Side-chain substitutions in a nanobody directed against Salinicoccus NrdH-redoxin

The site on Salinicoccus NrdH-redoxin poses a problem of mixed chemistry. A helix and the neighboring β-strands present aliphatic and aromatic side chains interspersed with charged and polar ones, so a binder must cover nonpolar surface while accommodating the groups that border it. The binder here is a nanobody (VHH) of 125 residues. All structures and binding effects described are computed, and none has been measured.

Target sequence: MNKKVNVVVWEKQDCPYCEEVKRYLTDNGFEYRTVDISRHEALREVLLIKYGVDDVPVVEIGFGNRFDAVTEMGIPKLEKTIRHYRMSN

Starting nanobody: EVQLQASGGGFVQPGGSLRLSCAASGYTLSGDVMGWFRQAPGKEREFVSAIGAGNSTKTYYADSVKGRFTISRDNSKNTVYLQMNSLRAEDTATYYCAPLNGEQVWLILYDSDYWGQGTQVTVSS

The two are predicted to dock like this:
């Protein structure tokens, strides 16, 4: 498929839920990129400005210029959102 | 395809001022949090400032530029600005603008070939 969903995981070091999210994505065949805010602490301010949260993981999911964000804990929330993108495609 | 154009750089003496512009064609900036980054030769890219989407008043400034730089936007002109006052030699860098979604941030941080041309600011006595 030429148009794959674009997935970015905002993460930090020593983050068990970040690892759980990445494992879910890998196990379900999603390609993703990561942004490690532990190495770029100022980027935490981007999350505050965009989503009103200052901690990770945050998963951004979208095509082209359309993105949703999953900021709540829980794989079911992530699955519901990313499945919607596949269903929309 | 989104095209962002940073402009307004130049040569200036310490203590001088410049205003950078970030304009887009084929893309409406008002829906995105927008940011400025800079890179001096031999240094990593530095996150300088950001402004919230739409009519948001939320902003961010790196400690190194607080009180000297002001980010603003004019959505009717589809443009974001960086007003730089009291410039110092350490502000010498190429300046880039981008929408701050995860894909663009990843490219800025990790793809050494991603950034096209920015606008050069040179502060020298």
């Amino acid at each position: 498929m030429n148009k794959k969903v674009n997935v970015v995981v905002w993460e930090k070091q020593d983050c068990p839920y970040c690892e759980e999210v990445k494992r879910y994505l890998t196990d379900n065949g999603f390609e993703y990129r990561t942004v490690d805010i532990s190495r770029h602490e100022a980027l935490r301010e981007v999350l505050l400005i965009k989503y009103g949260v200052d901690d990770v993981p945050v998963v951004e999911i979208g095509f082209g210029n359309r993105f949703d964000a999953v900021t709540e804990m829980g794989i079911p929330k992530l699955e519901k959102t990313i499945r919607h993108y596949r269903m929309s495609n | 395809e989104v095209q962002l154009q940073a402009s307004g750089g130049g040569f200036v003496q310490p203590g001088g001022s410049l205003r950078l512009s970030c304009a887009a064609s084929g893309y409406t900036l008002s829906g995105d949090v927008m940011g400025w980054f800079r890179q001096a030769p031999g240094k990593e890219r530095e996150f300088v400032s950001a402004i919230g989407a739409g009519n948001s008043t939320k902003t961010y400034y790196a400690d190194s530029v607080k009180g000297r730089f002001t980010i603003s936007r004019d959505n009717s002109k589809n443009t974001v600005y960086l007003q730089m006052n009291s410039l110092r030699a350490e502000d010498t860098a190429t300046y880039y603008c981008a929408p701050l979604n995860g894909e663009q941030v990843w490219l800025i941080l990790y793809d050494s070939d991603y950034w096209g041309q920015g606008t050069q600011v040179t502060v020298s006595s």

Residues are numbered sequentially along each chain, not by an antibody scheme. Mutations always refer to the nanobody. Each variant is built on and compared with the current lead, initially the starting design.

(1) Here L100M, in CDR3, is examined. Predicted binding is enhanced by it. Like leucine, methionine rests against V46 of the target helix, and its backbone keeps a hydrogen bond to target K50. The partners are unchanged and do not explain the gain, although the flexible, unbranched chain may fit the helix more easily. This variant becomes the current lead.

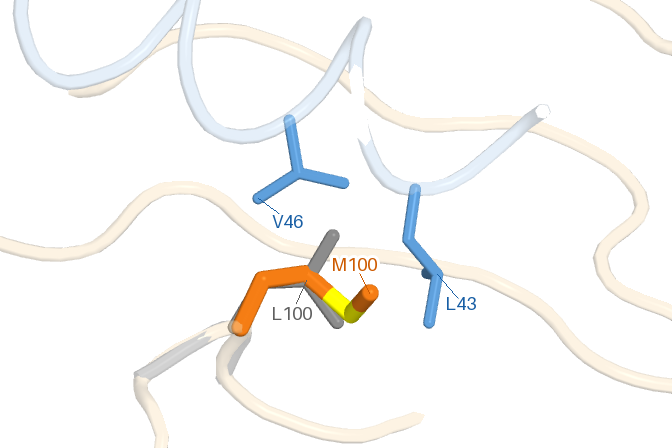
L100M beside target L43 and V46, with the old side chain in gray, the new one in orange and target residues in blue. Here and below, any dashes link polar atoms that lie close in one sampled model; the text follows the consensus of the predictions, so the two can differ.

(2) In silico, the affinity of V33Y+V105W declines sharply relative to the current lead. In CDR1, tyrosine keeps valine's contacts with target I49 and K50. In CDR3, tryptophan retains target W10 and L43 but exchanges V35 for V46. The nanobody shifts, and its framework residue F47 leaves target L43 and V46. The added bulk probably disturbs the fit, though neither mutation can be singled out.

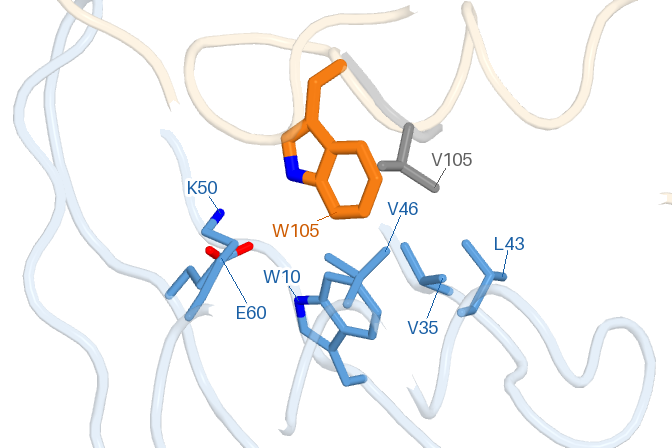
V105W with target W10, V35, L43 and V46.

(3) For the binder carrying W106E, predicted association is strongly disfavored relative to the current lead. This CDR3 tryptophan lies against R33 and V35 on a target strand. With glutamate, no reliable binding arrangement emerges, so new contacts cannot be described. An acid might seem a natural partner for arginine, but the broad indole surface appears to matter more.

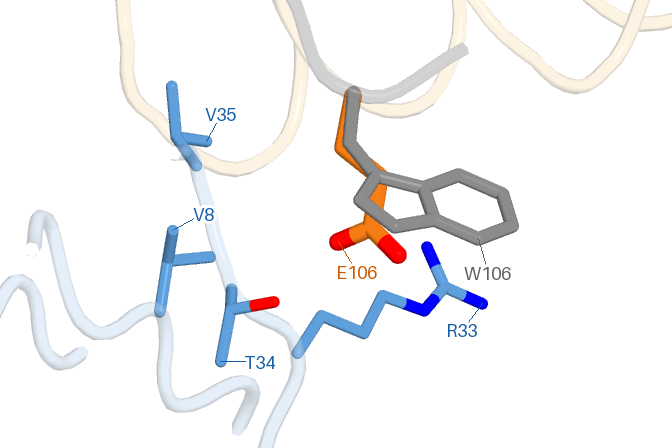
W106E with target V8, R33, T34 and V35.

(4) The next variant, E103W in CDR3, is predicted to bind more tightly. In the current lead, glutamate forms a hydrogen bond to target N6 and a salt bridge with target R33. Tryptophan instead spreads across N6, V8, R33 and F67 on the target sheet, while nanobody V105 loses contact with target W10. Covering this partly nonpolar patch seems to be worth more than the polar bonds surrendered. E103W joins L100M in the current lead.

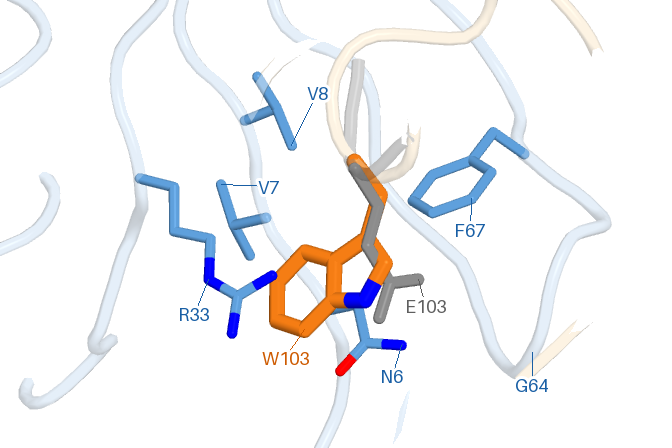
E103W with target N6, V8, R33 and F67.

(5) The computed affinity of V33E falls below that of the current lead. Glutamate still contacts target I49 and K50 and adds a salt bridge to the lysine, but the hydrogen bond from the nanobody M100 backbone to that lysine disappears. The ion pair may compete with this bond, and a carboxylate is probably a poorer neighbor for isoleucine than valine is.

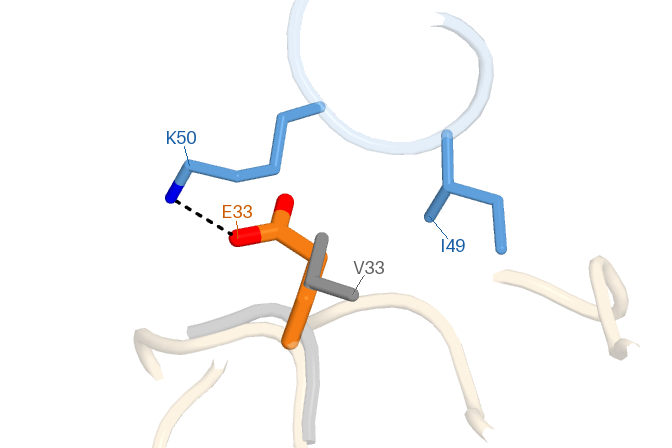
V33E with target I49 and K50.

(6) With T59Y, in CDR2, modelled association is on par with the current lead. Threonine and tyrosine alike only graze target I49, so the larger ring apparently finds no useful surface to cover. The mutation is not retained.

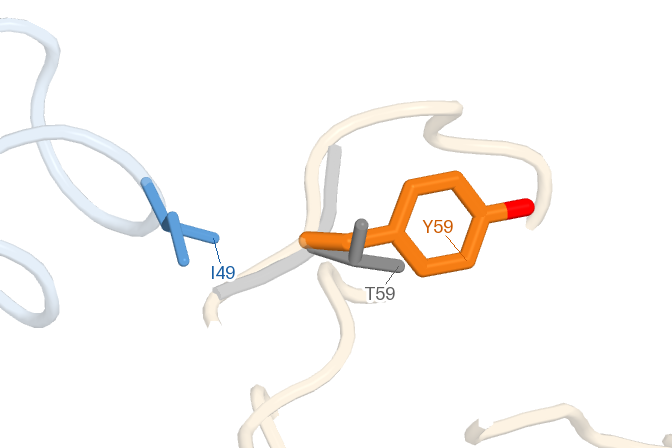
T59Y with target I49.

(7) Here N101Q, in CDR3, is examined. Predicted binding is greatly diminished by it. Glutamine preserves asparagine's contact with target F67 and reaches the backbone of target N65 with a new hydrogen bond. However, the bond between the nanobody M100 backbone and target K50 is lost. The longer amide may gain its new partner at the cost of unsettling the adjacent backbone.

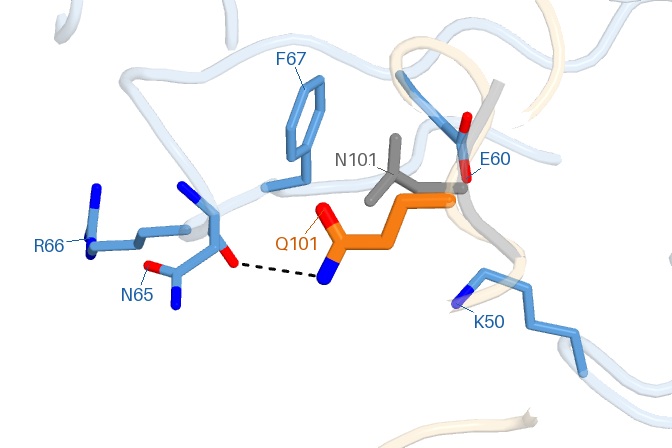
N101Q with target K50, E60, N65 and F67.

(8) In silico, N101D+W103Y has lower affinity than the current lead. Aspartate stays against target F67, while tyrosine keeps target N6, R33 and F67 but no longer reaches V8. Reduced coverage of the sheet could account for the decline, as could a negative charge introduced near target E60. This variant cannot separate the two.

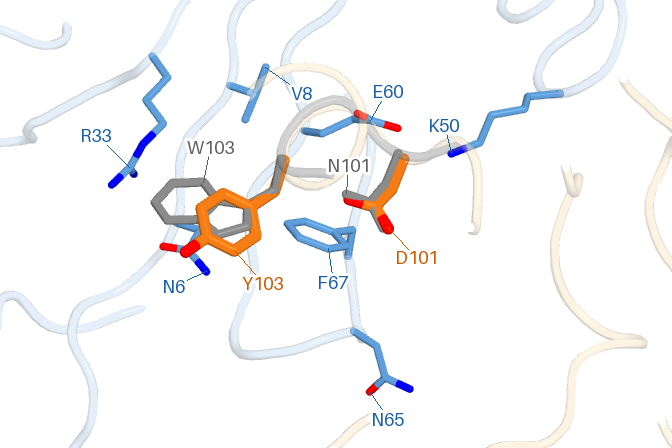
N101D+W103Y with target N6, V8, R33, E60 and F67.

(9) For the binder carrying N101I, predicted association is disfavored relative to the current lead. Isoleucine maintains the contact with target F67 and also touches target N65. The wider contact brings no benefit, perhaps because a branched hydrocarbon is poorly matched to the polar groups around the phenylalanine.

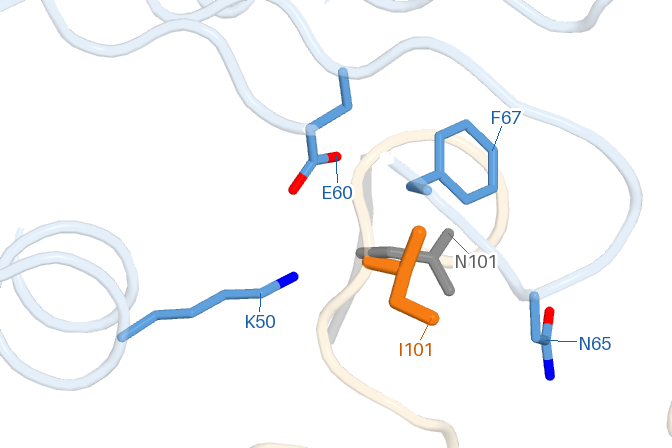
N101I with target K50, E60, N65 and F67.

(10) G102K, in CDR3, is predicted to weaken binding severely. The glycine backbone donates a hydrogen bond to target E60, whereas lysine loses that bond and only brushes target K50 and F67. The nanobody shifts, bringing its Q104 to target N6, E60 and G64 but separating its V33, F47 and K58 from helix residues K50, L43 and I49, respectively. The loop's close approach probably leaves little room for a side chain, even one opposite in charge to the glutamate.

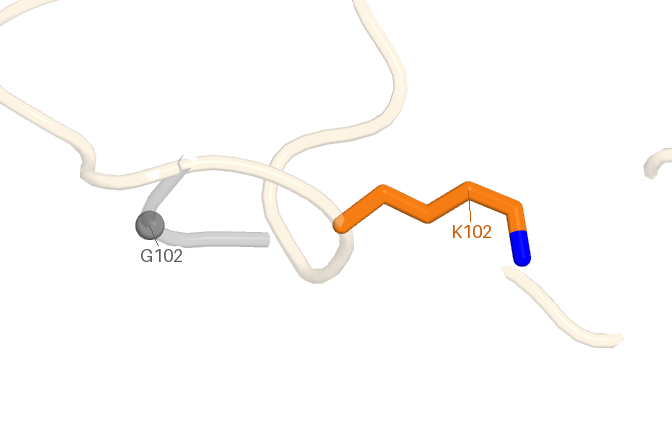
G102K, with the old binder superimposed on the new pose and no target residue near enough to be drawn.

(11) The computed affinity of K58I+V105Y drops far below that of the current lead. In CDR2, lysine lies against target I49, whereas isoleucine meets target E45. Tyrosine keeps valine's contacts with target V35 and L43 and adds a hydrogen bond to target H40. The nanobody again slides, pulling its F47 off target L43 and V46. As in variant 2, an aromatic residue at 105 accompanies displacement, which suggests limited space, although the second mutation may contribute.

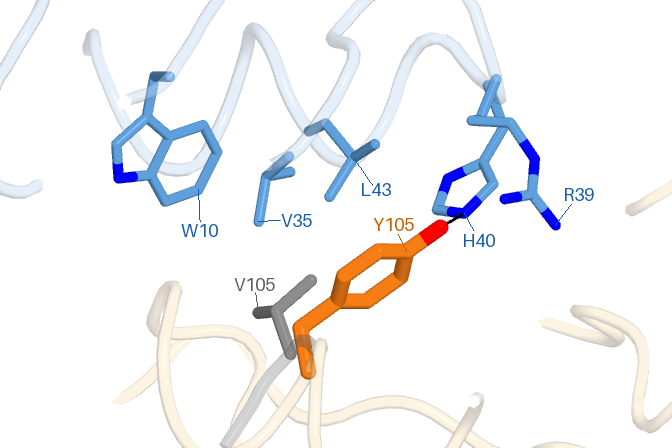
V105Y with target W10, V35, H40 and L43.

(12) With V33D, modelled association is strongly disfavored relative to the current lead. Aspartate forms a salt bridge with target K50 but gives up valine's packing against both I49 and K50. Framework residue Y60 of the nanobody also moves from target A42 to I49. Both acids thus pair with the lysine and fare poorly, and the shorter one may do worse because it preserves less nonpolar contact.

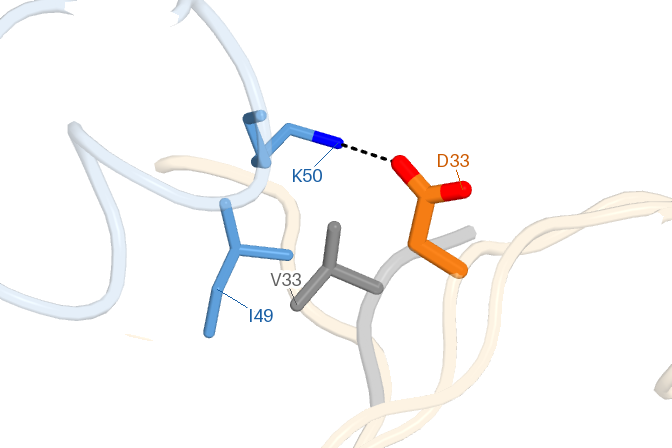
V33D with target I49 and K50.

(13) Here Y27F, in CDR1, is examined. Predicted binding is essentially unaffected by it. Tyrosine lies against target N65 and hydrogen-bonds to it in the current lead, while phenylalanine makes only glancing contact. A salt bridge appears between nanobody D32 and target K50. Either this compensates or the hydroxyl contributes little. The lead keeps tyrosine.

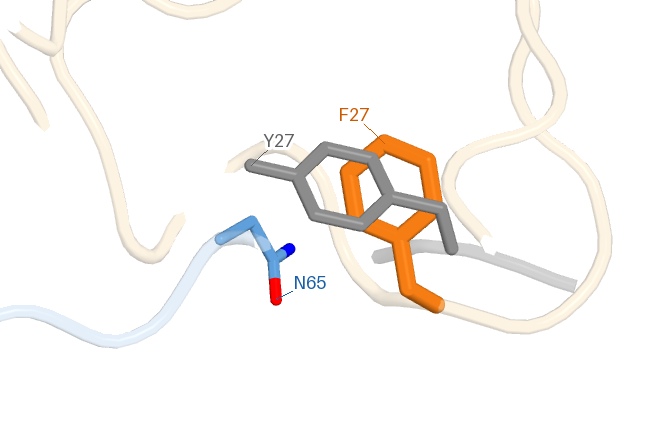
Y27F with target N65.

(14) In silico, the affinity of T59R matches that of the current lead. Arginine, like threonine, scarcely reaches target I49. Together with T59Y, this suggests a peripheral position that is indifferent to added size or positive charge. Threonine stays.

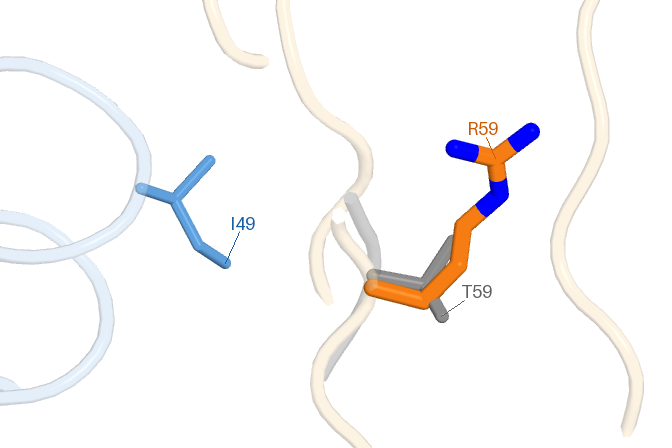
T59R with target I49.

(15) For the binder carrying N101A, predicted association is far less favorable than for the current lead. Alanine still touches target F67, so the contacts do not explain so large a loss. Asparagine may fill space or support the loop's shape in a way that a methyl group cannot.

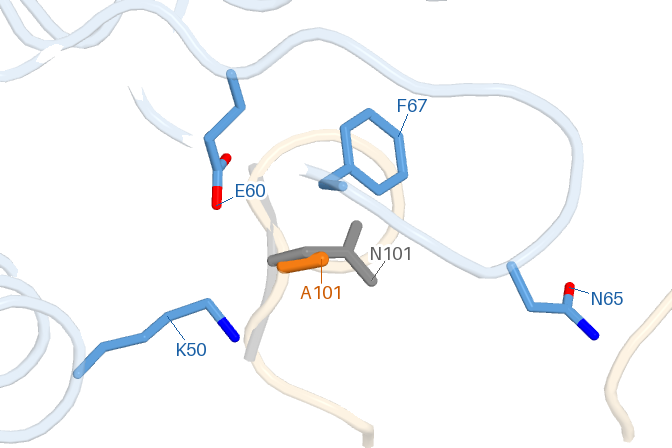
N101A with target K50, E60, N65 and F67.

(16) V33Q+L109S is predicted to diminish binding greatly. Glutamine keeps target K50 but loses I49, and serine in CDR3 fails to maintain leucine's contact with target H40. Nanobody F47, K58 and Y60 also lose their respective contacts with target L43, I49 and A42. Replacing nonpolar side chains with polar ones seems to loosen the hold on the helix, though the share of each mutation is unknown.

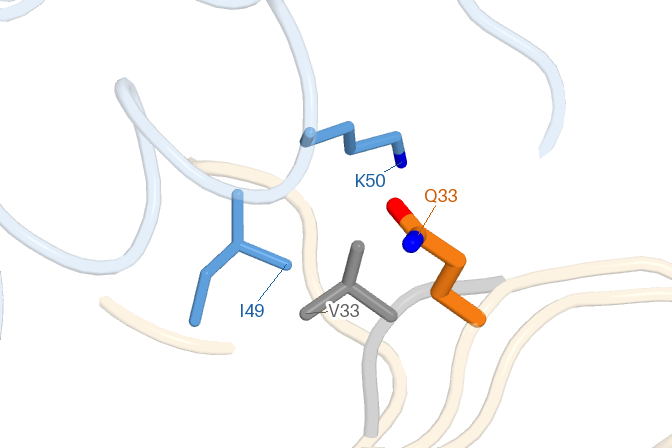
V33Q with target I49 and K50.

(17) The computed affinity of Q104P, in CDR3, declines steeply relative to the current lead. Glutamine makes only marginal contact with target N65. Proline lies against target N65 and F67, but with the nanobody bound in a different orientation. Its ring restricts the backbone and removes an amide hydrogen, which may alter the loop that positions nanobody W103 and V105.

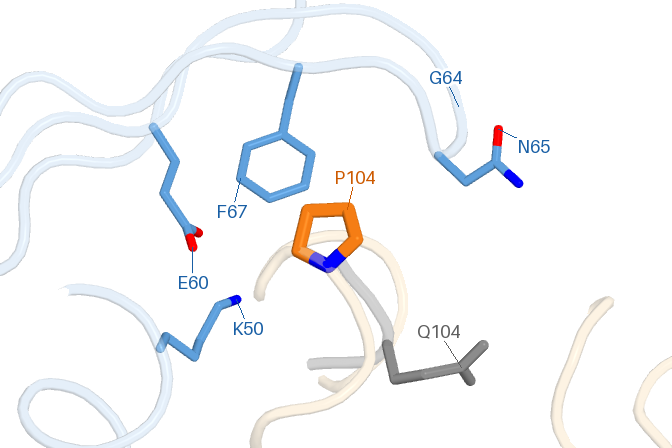
Q104P, with the old binder superimposed on the new pose, near target K50, E60, G64, N65 and F67.

(18) With N101H+V105I, modelled association is favored over the current lead. Histidine keeps the contact with target F67 and adds hydrogen bonds to target K50 and the backbone of target N65. Isoleucine retains target V35 and L43 and recovers the W10 contact lost in variant 4. A compact polar ring and a modestly larger aliphatic group both appear suited to their surroundings, but neither is tested alone. Both mutations are carried forward.

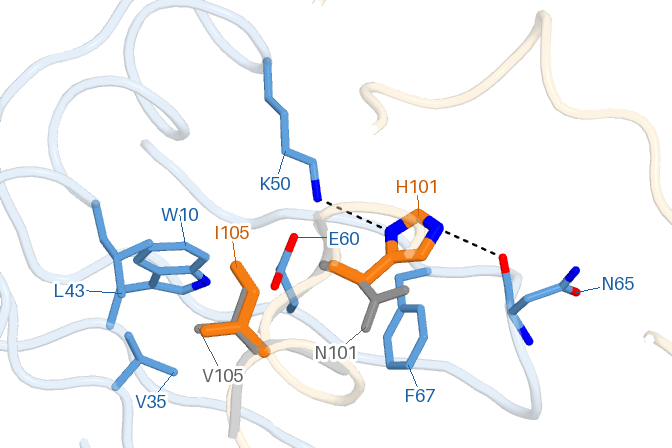
N101H+V105I with target W10, V35, L43, K50, N65 and F67.

The best design overall is L100M+N101H+E103W+V105I. It is predicted to bind far better than the starting nanobody, and its interface is modelled with confidence.

Final sequence: EVQLQASGGGFVQPGGSLRLSCAASGYTLSGDVMGWFRQAPGKEREFVSAIGAGNSTKTYYADSVKGRFTISRDNSKNTVYLQMNSLRAEDTATYYCAPMHGWQIWLILYDSDYWGQGTQVTVSS

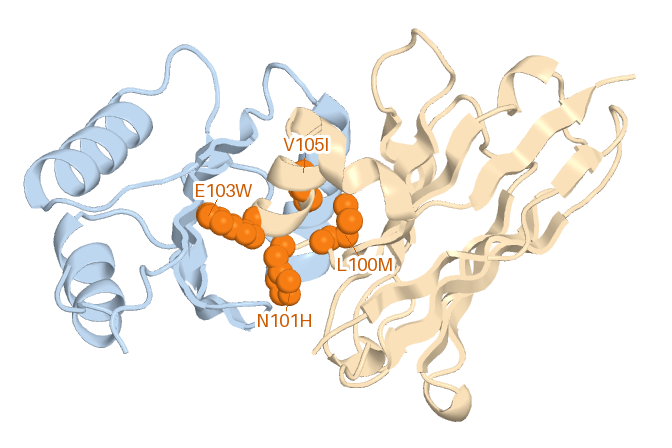
The final complex, with the target in pale blue, the nanobody in pale orange and side chains that differ from the start as orange spheres.

The predictions favor a binder that covers both the target helix and the adjoining sheet with closely fitted, largely nonpolar surface. On the helix, nanobody V33 supplies a small hydrophobic side chain for target I49 and K50, and M100 a flexible one for target V46. Nanobody F47, K58 and Y60 complete the coverage from target A42 to I49. On the sheet, tryptophan is preferred at nanobody positions 103, over target V8, R33 and F67, and 106, beside target R33. A medium-sized aliphatic residue at 105 suits target W10, V35 and L43.

The favored design keeps the hydrogen bonds from its M100 and G102 backbones to target K50 and E60. Position 101 is selective: asparagine outperforms glutamine, isoleucine and alanine, and histidine is favored in combination with I105. Position 59 tolerates tyrosine or arginine, and position 27 phenylalanine, without predicted gain.

The predictions argue against acids at 33, 103 or 106 despite the nearby basic target residues, against lysine at 102 and proline at 104, and, less certainly, against aromatic bulk at 105. A new salt bridge or hydrogen bond is generally disfavored here when it comes at the cost of nonpolar packing or an existing backbone bond.